Substitutions in a minibinder against a Haemophilus haemolyticus protein

The target is the DUF2726 domain-containing protein from Haemophilus haemolyticus.

Target sequence: MNKNDHLDVVILSKYKRKALMNKSEYQLFLRLEKLLSKGYQEFRLFTQISMGEFLESIDKEARFAINSKRVDFLIVDKKGYAVIVIEYQGQGHYQDNAAKRDAVKREVCRKAGVIFLEFQPNYGKAELEFVGENLKRYLIKN

Starting binder: MRRRARRRLREFSPEQVEVARELYERAKEKYGTVDLAAEALFFEEFREKTGLNALDYVRLFEAIAEEQ

Predicted complex (target, then binder):
Amino acid sequence: MNKNDHLDVVILSKYKRKALMNKSEYQLFLRLEKLLSKGYQEFRLFTQISMGEFLESIDKEARFAINSKRVDFLIVDKKGYAVIVIEYQGQGHYQDNAAKRDAVKREVCRKAGVIFLEFQPNYGKAELEFVGENLKRYLIKN
Amino acid sequence: MRRRARRRLREFSPEQVEVARELYERAKEKYGTVDLAAEALFFEEFREKTGLNALDYVRLFEAIAEEQ
Repeated sequence: MNKNDHLDVVILSKYKRKALMNKSEYQLFLRLEKLLSKGYQEFRLFTQISMGEFLESIDKEARFAINSKRVDFLIVDKKGYAVIVIEYQGQGHYQDNAAKRDAVKREVCRKAGVIFLEFQPNYGKAELEFVGENLKRYLIKN
Repeated sequence: MRRRARRRLREFSPEQVEVARELYERAKEKYGTVDLAAEALFFEEFREKTGLNALDYVRLFEAIAEEQ
């Protein structure tokens, strides 16, 4: 296929918009926004972010290992550096298998010094408080 | 440093401290340095085993790190 094949496909295709997040993901987004607004205003929240946007390596194979991976939620500092990744483990992720607890994402974040949290659908106050404690300690160290 | 760490550790039961020590040692063995990112990976297990909250976890890990 040449470059005009994609344009031809689009011209002949139908598109609809869809929600960026499902309902439970959106509720977590709102709770994280509220958390940041209550004393952590210098941090910013992003969603559905490719790992290559906030992690780098000079090694081509290392970049390839994360090229197709994204994170559900990312909190960055005032300079735009990643601080906390939050993966939301919906019921569909559990059904895929235990190997979908993505060891690659976890280890890359750990190596880069990015806090990696996995929230289950039954998450609550404890998980959100842990986010806050980590943001507090980040500010002390930085 | 060690005086402050000992005082903080006395706020917790021996069992709670032992869970935190085990997790800290596993983090150190697996990752070398126990920075915030490595520490965070063990919070869920800590909470399941102790029922304690995030502030307690942070305080215990800090106290144990200061003993090193």

Nothing here was measured: all structures and outcomes are computed predictions.

The first variant is R47H, in the binder's third helix, where the arginine lies against target A126 and forms a salt bridge with target E127. It underperforms the starting design in silico, and no reliable binding mode emerges. Histidine is shorter and mostly uncharged, so it probably cannot maintain the bridge. R47 stays.

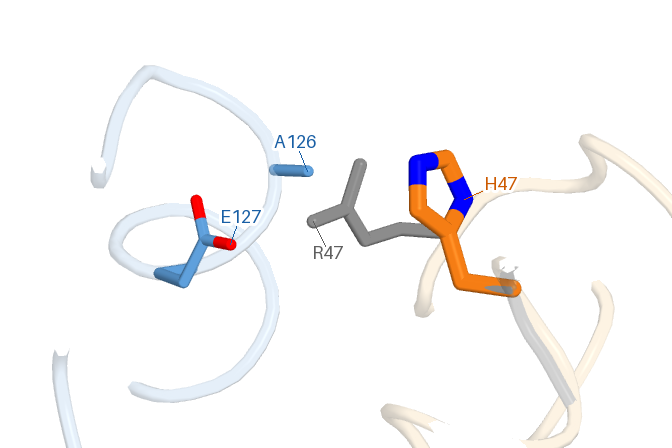
R47H overlaid on the earlier pose near target A126 and E127, with the old side chain gray, the new one orange and target residues blue. Each close-up shows one of several predicted models, with close polar atoms joined by dashes; the text goes by what most predictions agree on, which may be fewer bonds.

L55A trims a leucine in the binder's fourth helix that rests on target E133. Computed binding goes up, making this the best design so far. The alanine only grazes E133, but its neighbor A54 now reaches that glutamate. Removing a bulky hydrophobic group beside a carboxylate may let the helix settle closer.

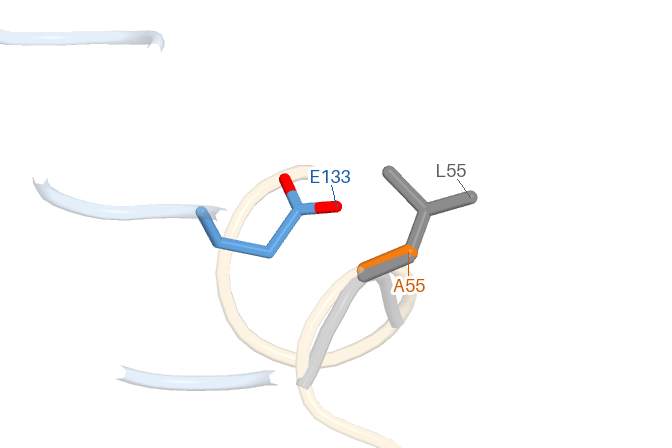
L55A beside target E133.

E44K reverses the charge of a third-helix residue with no steady target contact. Computed binding is essentially unchanged. The lysine merely brushes target Q120, apparently too little to matter here, and is not kept.

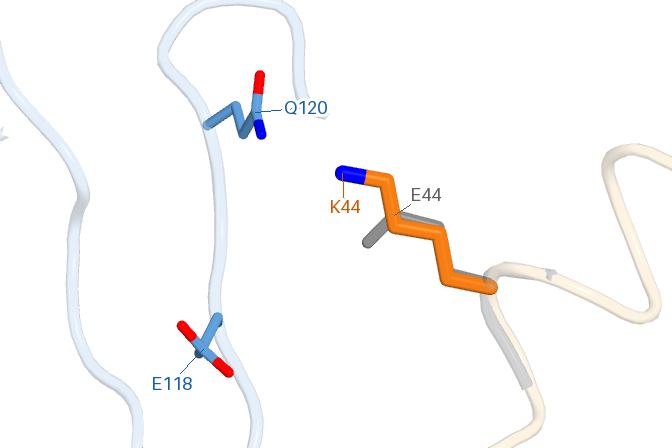
E44K with target E118 and Q120.

A40F enlarges a third-helix alanine that sits against target F130. The variant comes out far behind in the prediction and cannot be placed with confidence. With the surrounding binder residues as they are, the ring may lack room. It is set aside.

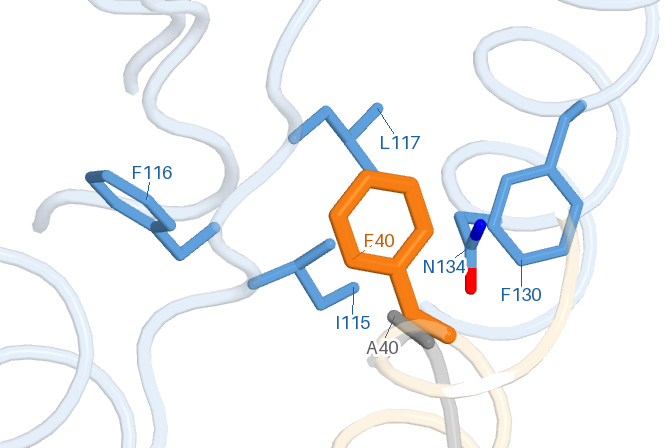
A40F overlaid on the earlier pose among target I115, F116, L117, F130 and N134.

E39Q neutralizes the third-helix glutamate that forms a salt bridge with target R137. This is predicted to destabilize the complex greatly, leaving no dependable pose. Glutamine has nearly the same shape, which points to the charge as the important feature. E39 is retained.

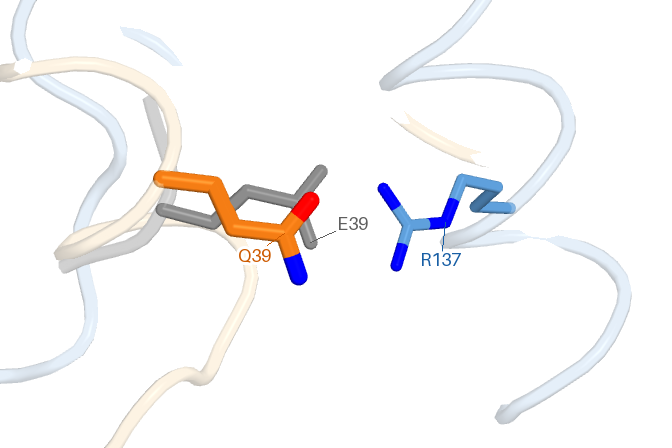
E39Q overlaid on the earlier pose beside target R137.

L36P+A37S+A40F alters the start of the third helix, where L36 touches target I115, R137 and K141, A37 touches target G113, and A40 touches target F130. The variant strongly outperforms the best design so far in silico, and all three substitutions carry forward.

P36 now meets target I115 and N134, and S37 hydrogen bonds to the backbone of target F116 in a strand. F40 lies among L117, E118 and F119 of that strand and E127 and F130 of a target helix. Binder E39 and F43 gain contacts with target F130 and A126, respectively, and A55 settles against target E133, while the binder's Y31 and L41 leave target R110. Since A40F alone was unfavorable, the proline, the serine or both probably let the helix sit in a way that accommodates the ring. Their separate contributions are unresolved.

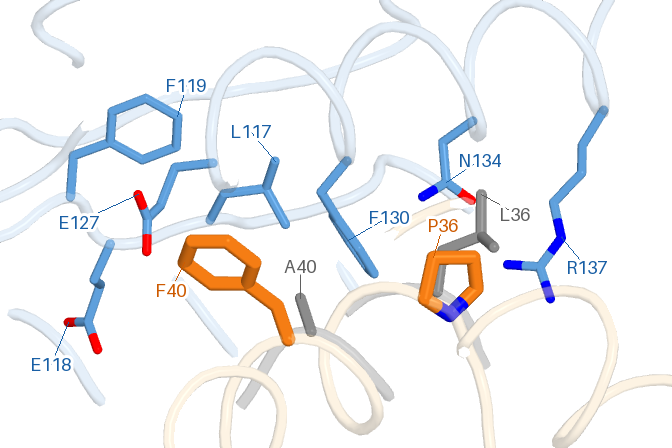
A40F and L36P, with the old binder overlaid on the new pose, near target L117, E118, F119, E127, F130, N134 and R137.

S37E replaces the serine bonded to the backbone of target F116. Computed binding goes down sharply. The glutamate still touches F116 and gains a salt bridge with target R106, but the hydrogen bond disappears, as do the contacts of binder P36, F40 and L41 with target N134, E118 and R106, respectively. A new charge pair seems a poor exchange for a close fit against the strand, and S37 stays.

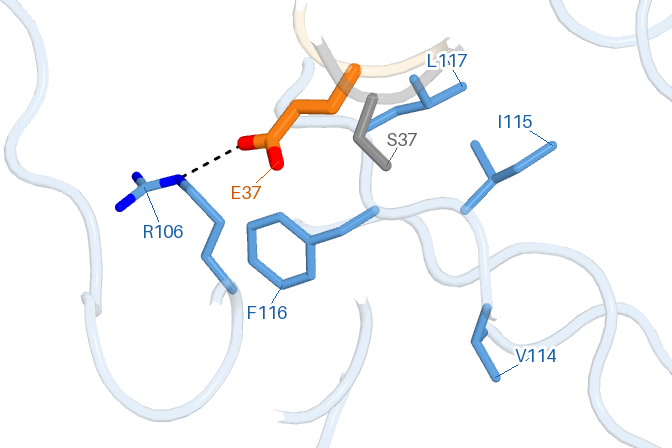
S37E with target R106, V114, I115, F116 and L117.

F40M exchanges the binder ring lodged between the target's strand and helix, near L117, F119 and F130. The variant is expected to be a much weaker binder, and its position on the target is uncertain. Methionine is hydrophobic but flexible, and probably cannot reproduce the ring's broad, flat surface. F40 is kept.

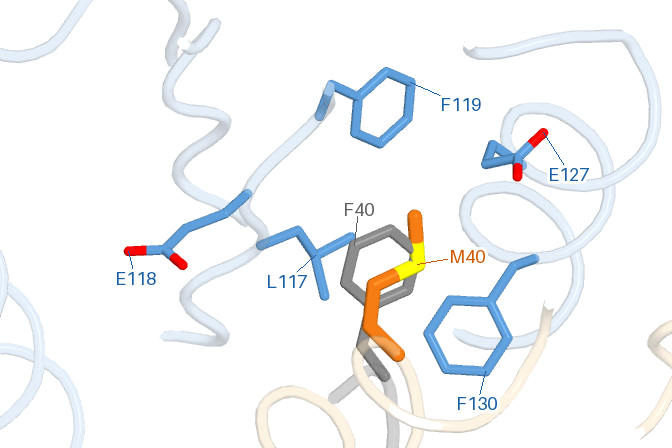
F40M among target L117, E118, F119, E127 and F130.

V58I adds a methylene group to a fourth-helix valine that lies against target R137. It underperforms badly in silico, with no trustworthy pose, and is dropped. The contacts do not explain so large an effect, though space beside the arginine may be tight.

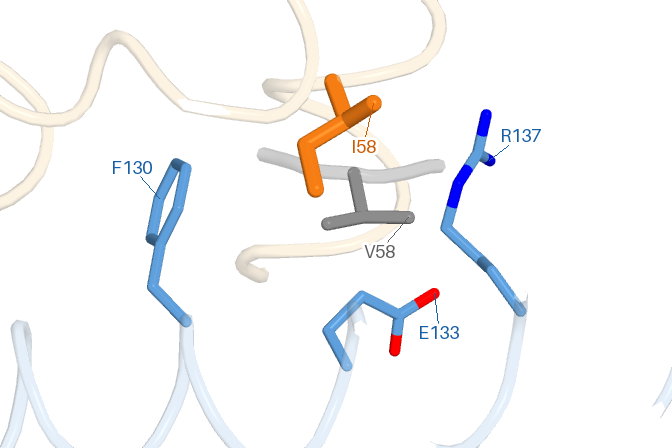
V58I near target F130, E133 and R137.

R26K+F40A+A55L changes a second-helix arginine with no steady target contact, the ring that meets target F119 and F130, and the alanine against target E133. The combination comes out far behind in the prediction, lacks a convincing binding mode and is discarded. Losing the ring and restoring the bulky leucine are both plausible causes, but neither is isolated here.

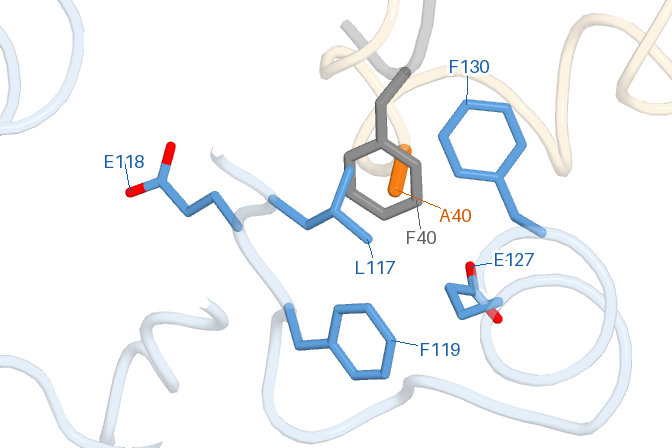
F40A among target L117, E118, F119, E127 and F130.

E62R reverses the charge of a fourth-helix glutamate that lies along target R137 and forms a salt bridge with it. A large drop in computed binding follows, and the pose becomes unreliable. An attraction has probably turned into repulsion between arginines, echoing the sensitivity of binder E39 to loss of its charge. E62 remains.

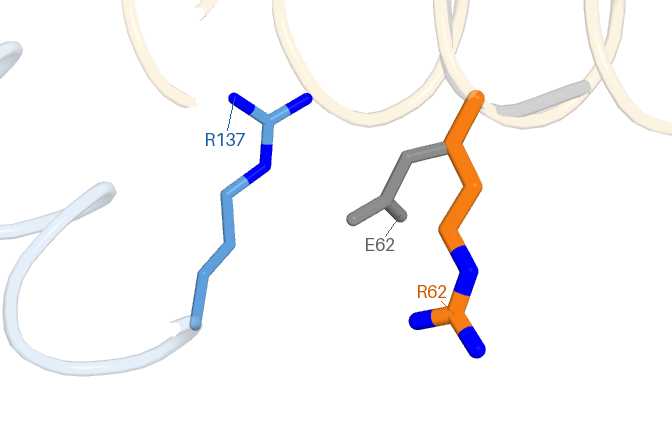
E62R overlaid on the earlier pose beside target R137.

S37I+E39Q+A55R replaces the serine bonded to target F116, the glutamate touching target F130 and R137, and the alanine beside target E133. Together they are predicted to destabilize the complex severely, and no clear pose is found. Isoleucine has no hydroxyl, glutamine has no charge, and arginine adds bulk where trimming helped. Any of these could contribute, and none is kept.

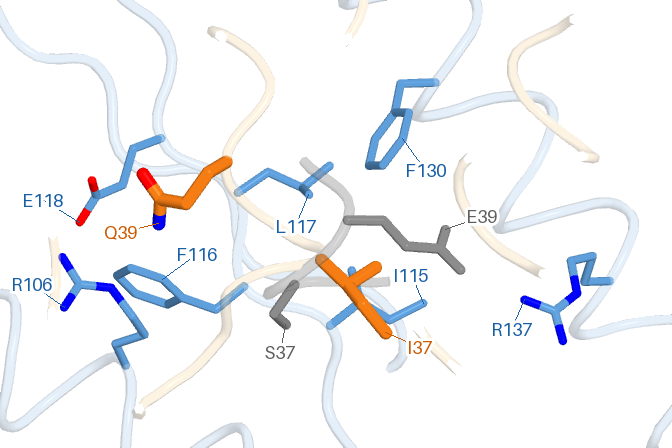
S37I and E39Q with target R106, I115, F116, L117, E118, F130 and R137.

Y57F removes the hydroxyl from a fourth-helix tyrosine that rests against target F130. The variant is expected to be a stronger binder and becomes the best design so far. F57 keeps the same partner, so the contacts show no obvious cause. A purely nonpolar ring may be cheaper to bury beside another phenylalanine.

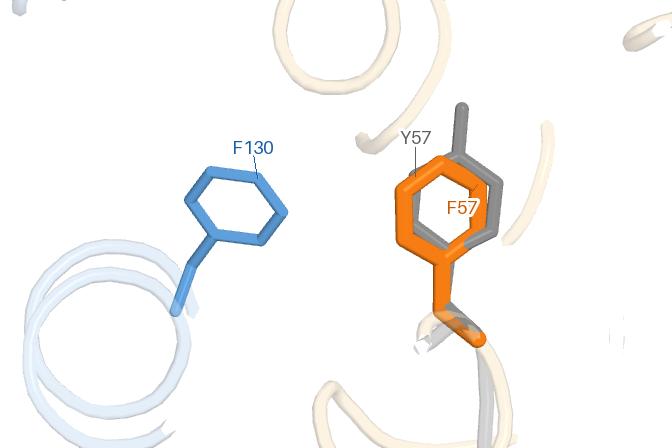
Y57F against target F130.

S37Y+L41Q+F57E changes the binder residues that meet target F116, R106 and F130, respectively. Computed binding goes down steeply, with no credible placement, and the variant is set aside. Tyrosine may crowd the strand, glutamine gives up nonpolar surface, and glutamate puts a charge against an aromatic ring. Their effects cannot be separated.

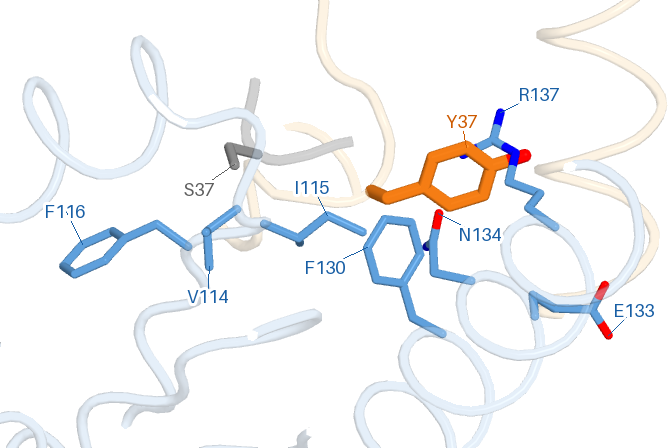
S37Y overlaid on the earlier pose near target V114, I115, F116, F130, E133, N134 and R137.

D35Y replaces an aspartate in the loop before the binder's third helix, in only faint contact with target R110. The variant comes out far behind in the prediction, without a well-defined pose. That faint contact hardly accounts for the result. Aspartate often caps the start of a helix, so it may support the neighboring P36 and S37, or tyrosine may simply be too large. D35 stays.

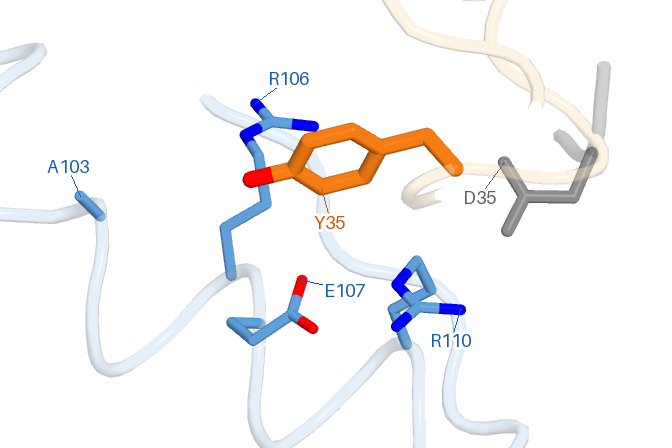
D35Y overlaid on the earlier pose near target A103, R106, E107 and R110.

F40L substitutes the binder ring that now touches target L117, F119, E127 and F130. It underperforms by a wide margin in silico. Leucine reaches the same residues, but the binder shifts: P36 leaves target I115 and N134, and S37 loses its bond to the target F116 backbone. Binder D35 and S37 engage target R137 instead, and binder A38 meets target I115. The smaller side chain apparently cannot hold the helix in register with the strand, so F40 is retained.

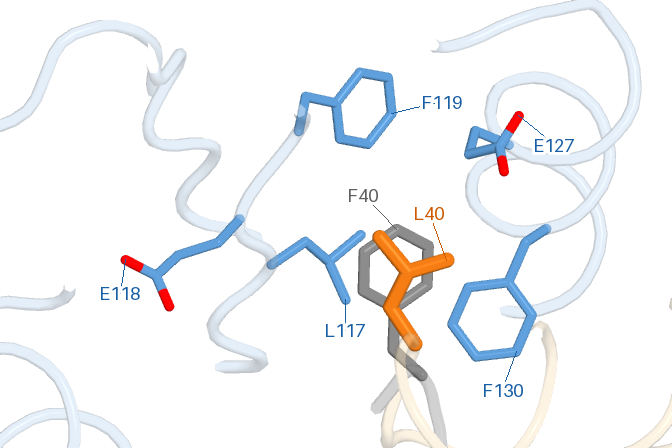
F40L among target L117, E118, F119, E127 and F130.

E44K is tried on the best design so far, in which the glutamate still has no steady target contact. This time computed binding goes up, and the lysine is kept. It only skims N122 in a target loop, which explains little. The remodelled interface may bring it into more favorable electrostatic surroundings, given the acidic target residues E118 and E127 in this region.

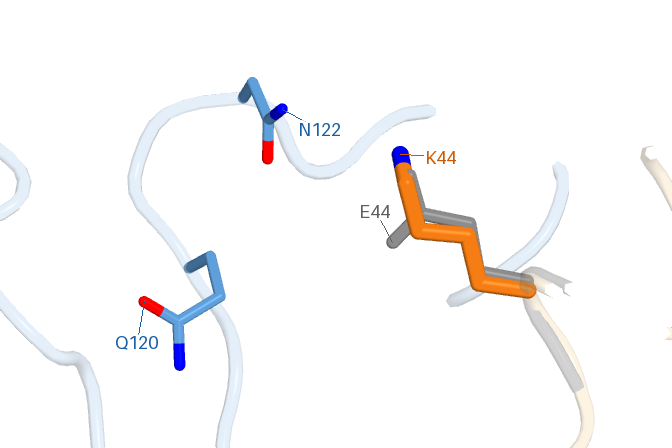
E44K with target Q120 and N122.

The best design overall carries L36P+A37S+A40F+E44K+L55A+Y57F. It comes out far ahead of the starting design in the prediction, with a confidently modelled interface.

Final binder: MRRRARRRLREFSPEQVEVARELYERAKEKYGTVDPSAEFLFFKEFREKTGLNAADFVRLFEAIAEEQ

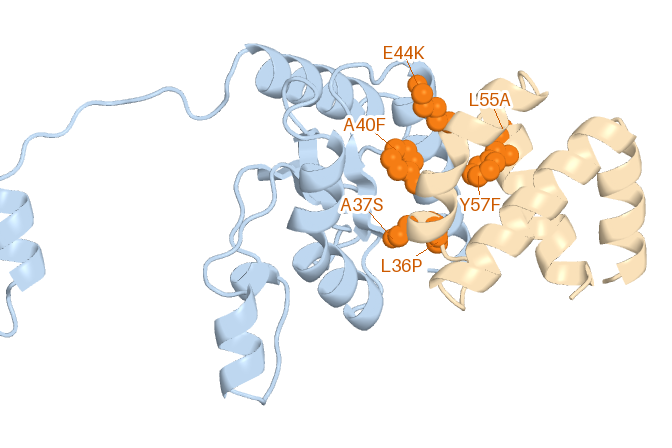
The whole final complex, with the target pale blue, the binder pale orange and side chains that differ from the start shown as orange spheres.

The predictions favor a binder that surrounds target F130 with nonpolar side chains from its third and fourth helices, including F40, F43, A54 and F57. Position 40 does best with phenylalanine, reaching target L117 and F119, but only in the company of P36 and S37; methionine and leucine are poor replacements. At 37, a small hydroxyl-bearing residue that can bond to the target F116 backbone is preferred, and at 57 phenylalanine is preferred to tyrosine.

Around this core, the predictions favor complementary charges: glutamates at binder positions 39 and 62 for target R137, and arginine at 47 for target E127. Lysine at 44 helps only in the later setting. Side chains facing target E133 and R137 do best compact, with alanine at 55 and valine at 58. The changes to avoid are breaking those salt bridges, replacing the aspartate at 35 with a large ring, and adding bulk at 37, 55 or 58.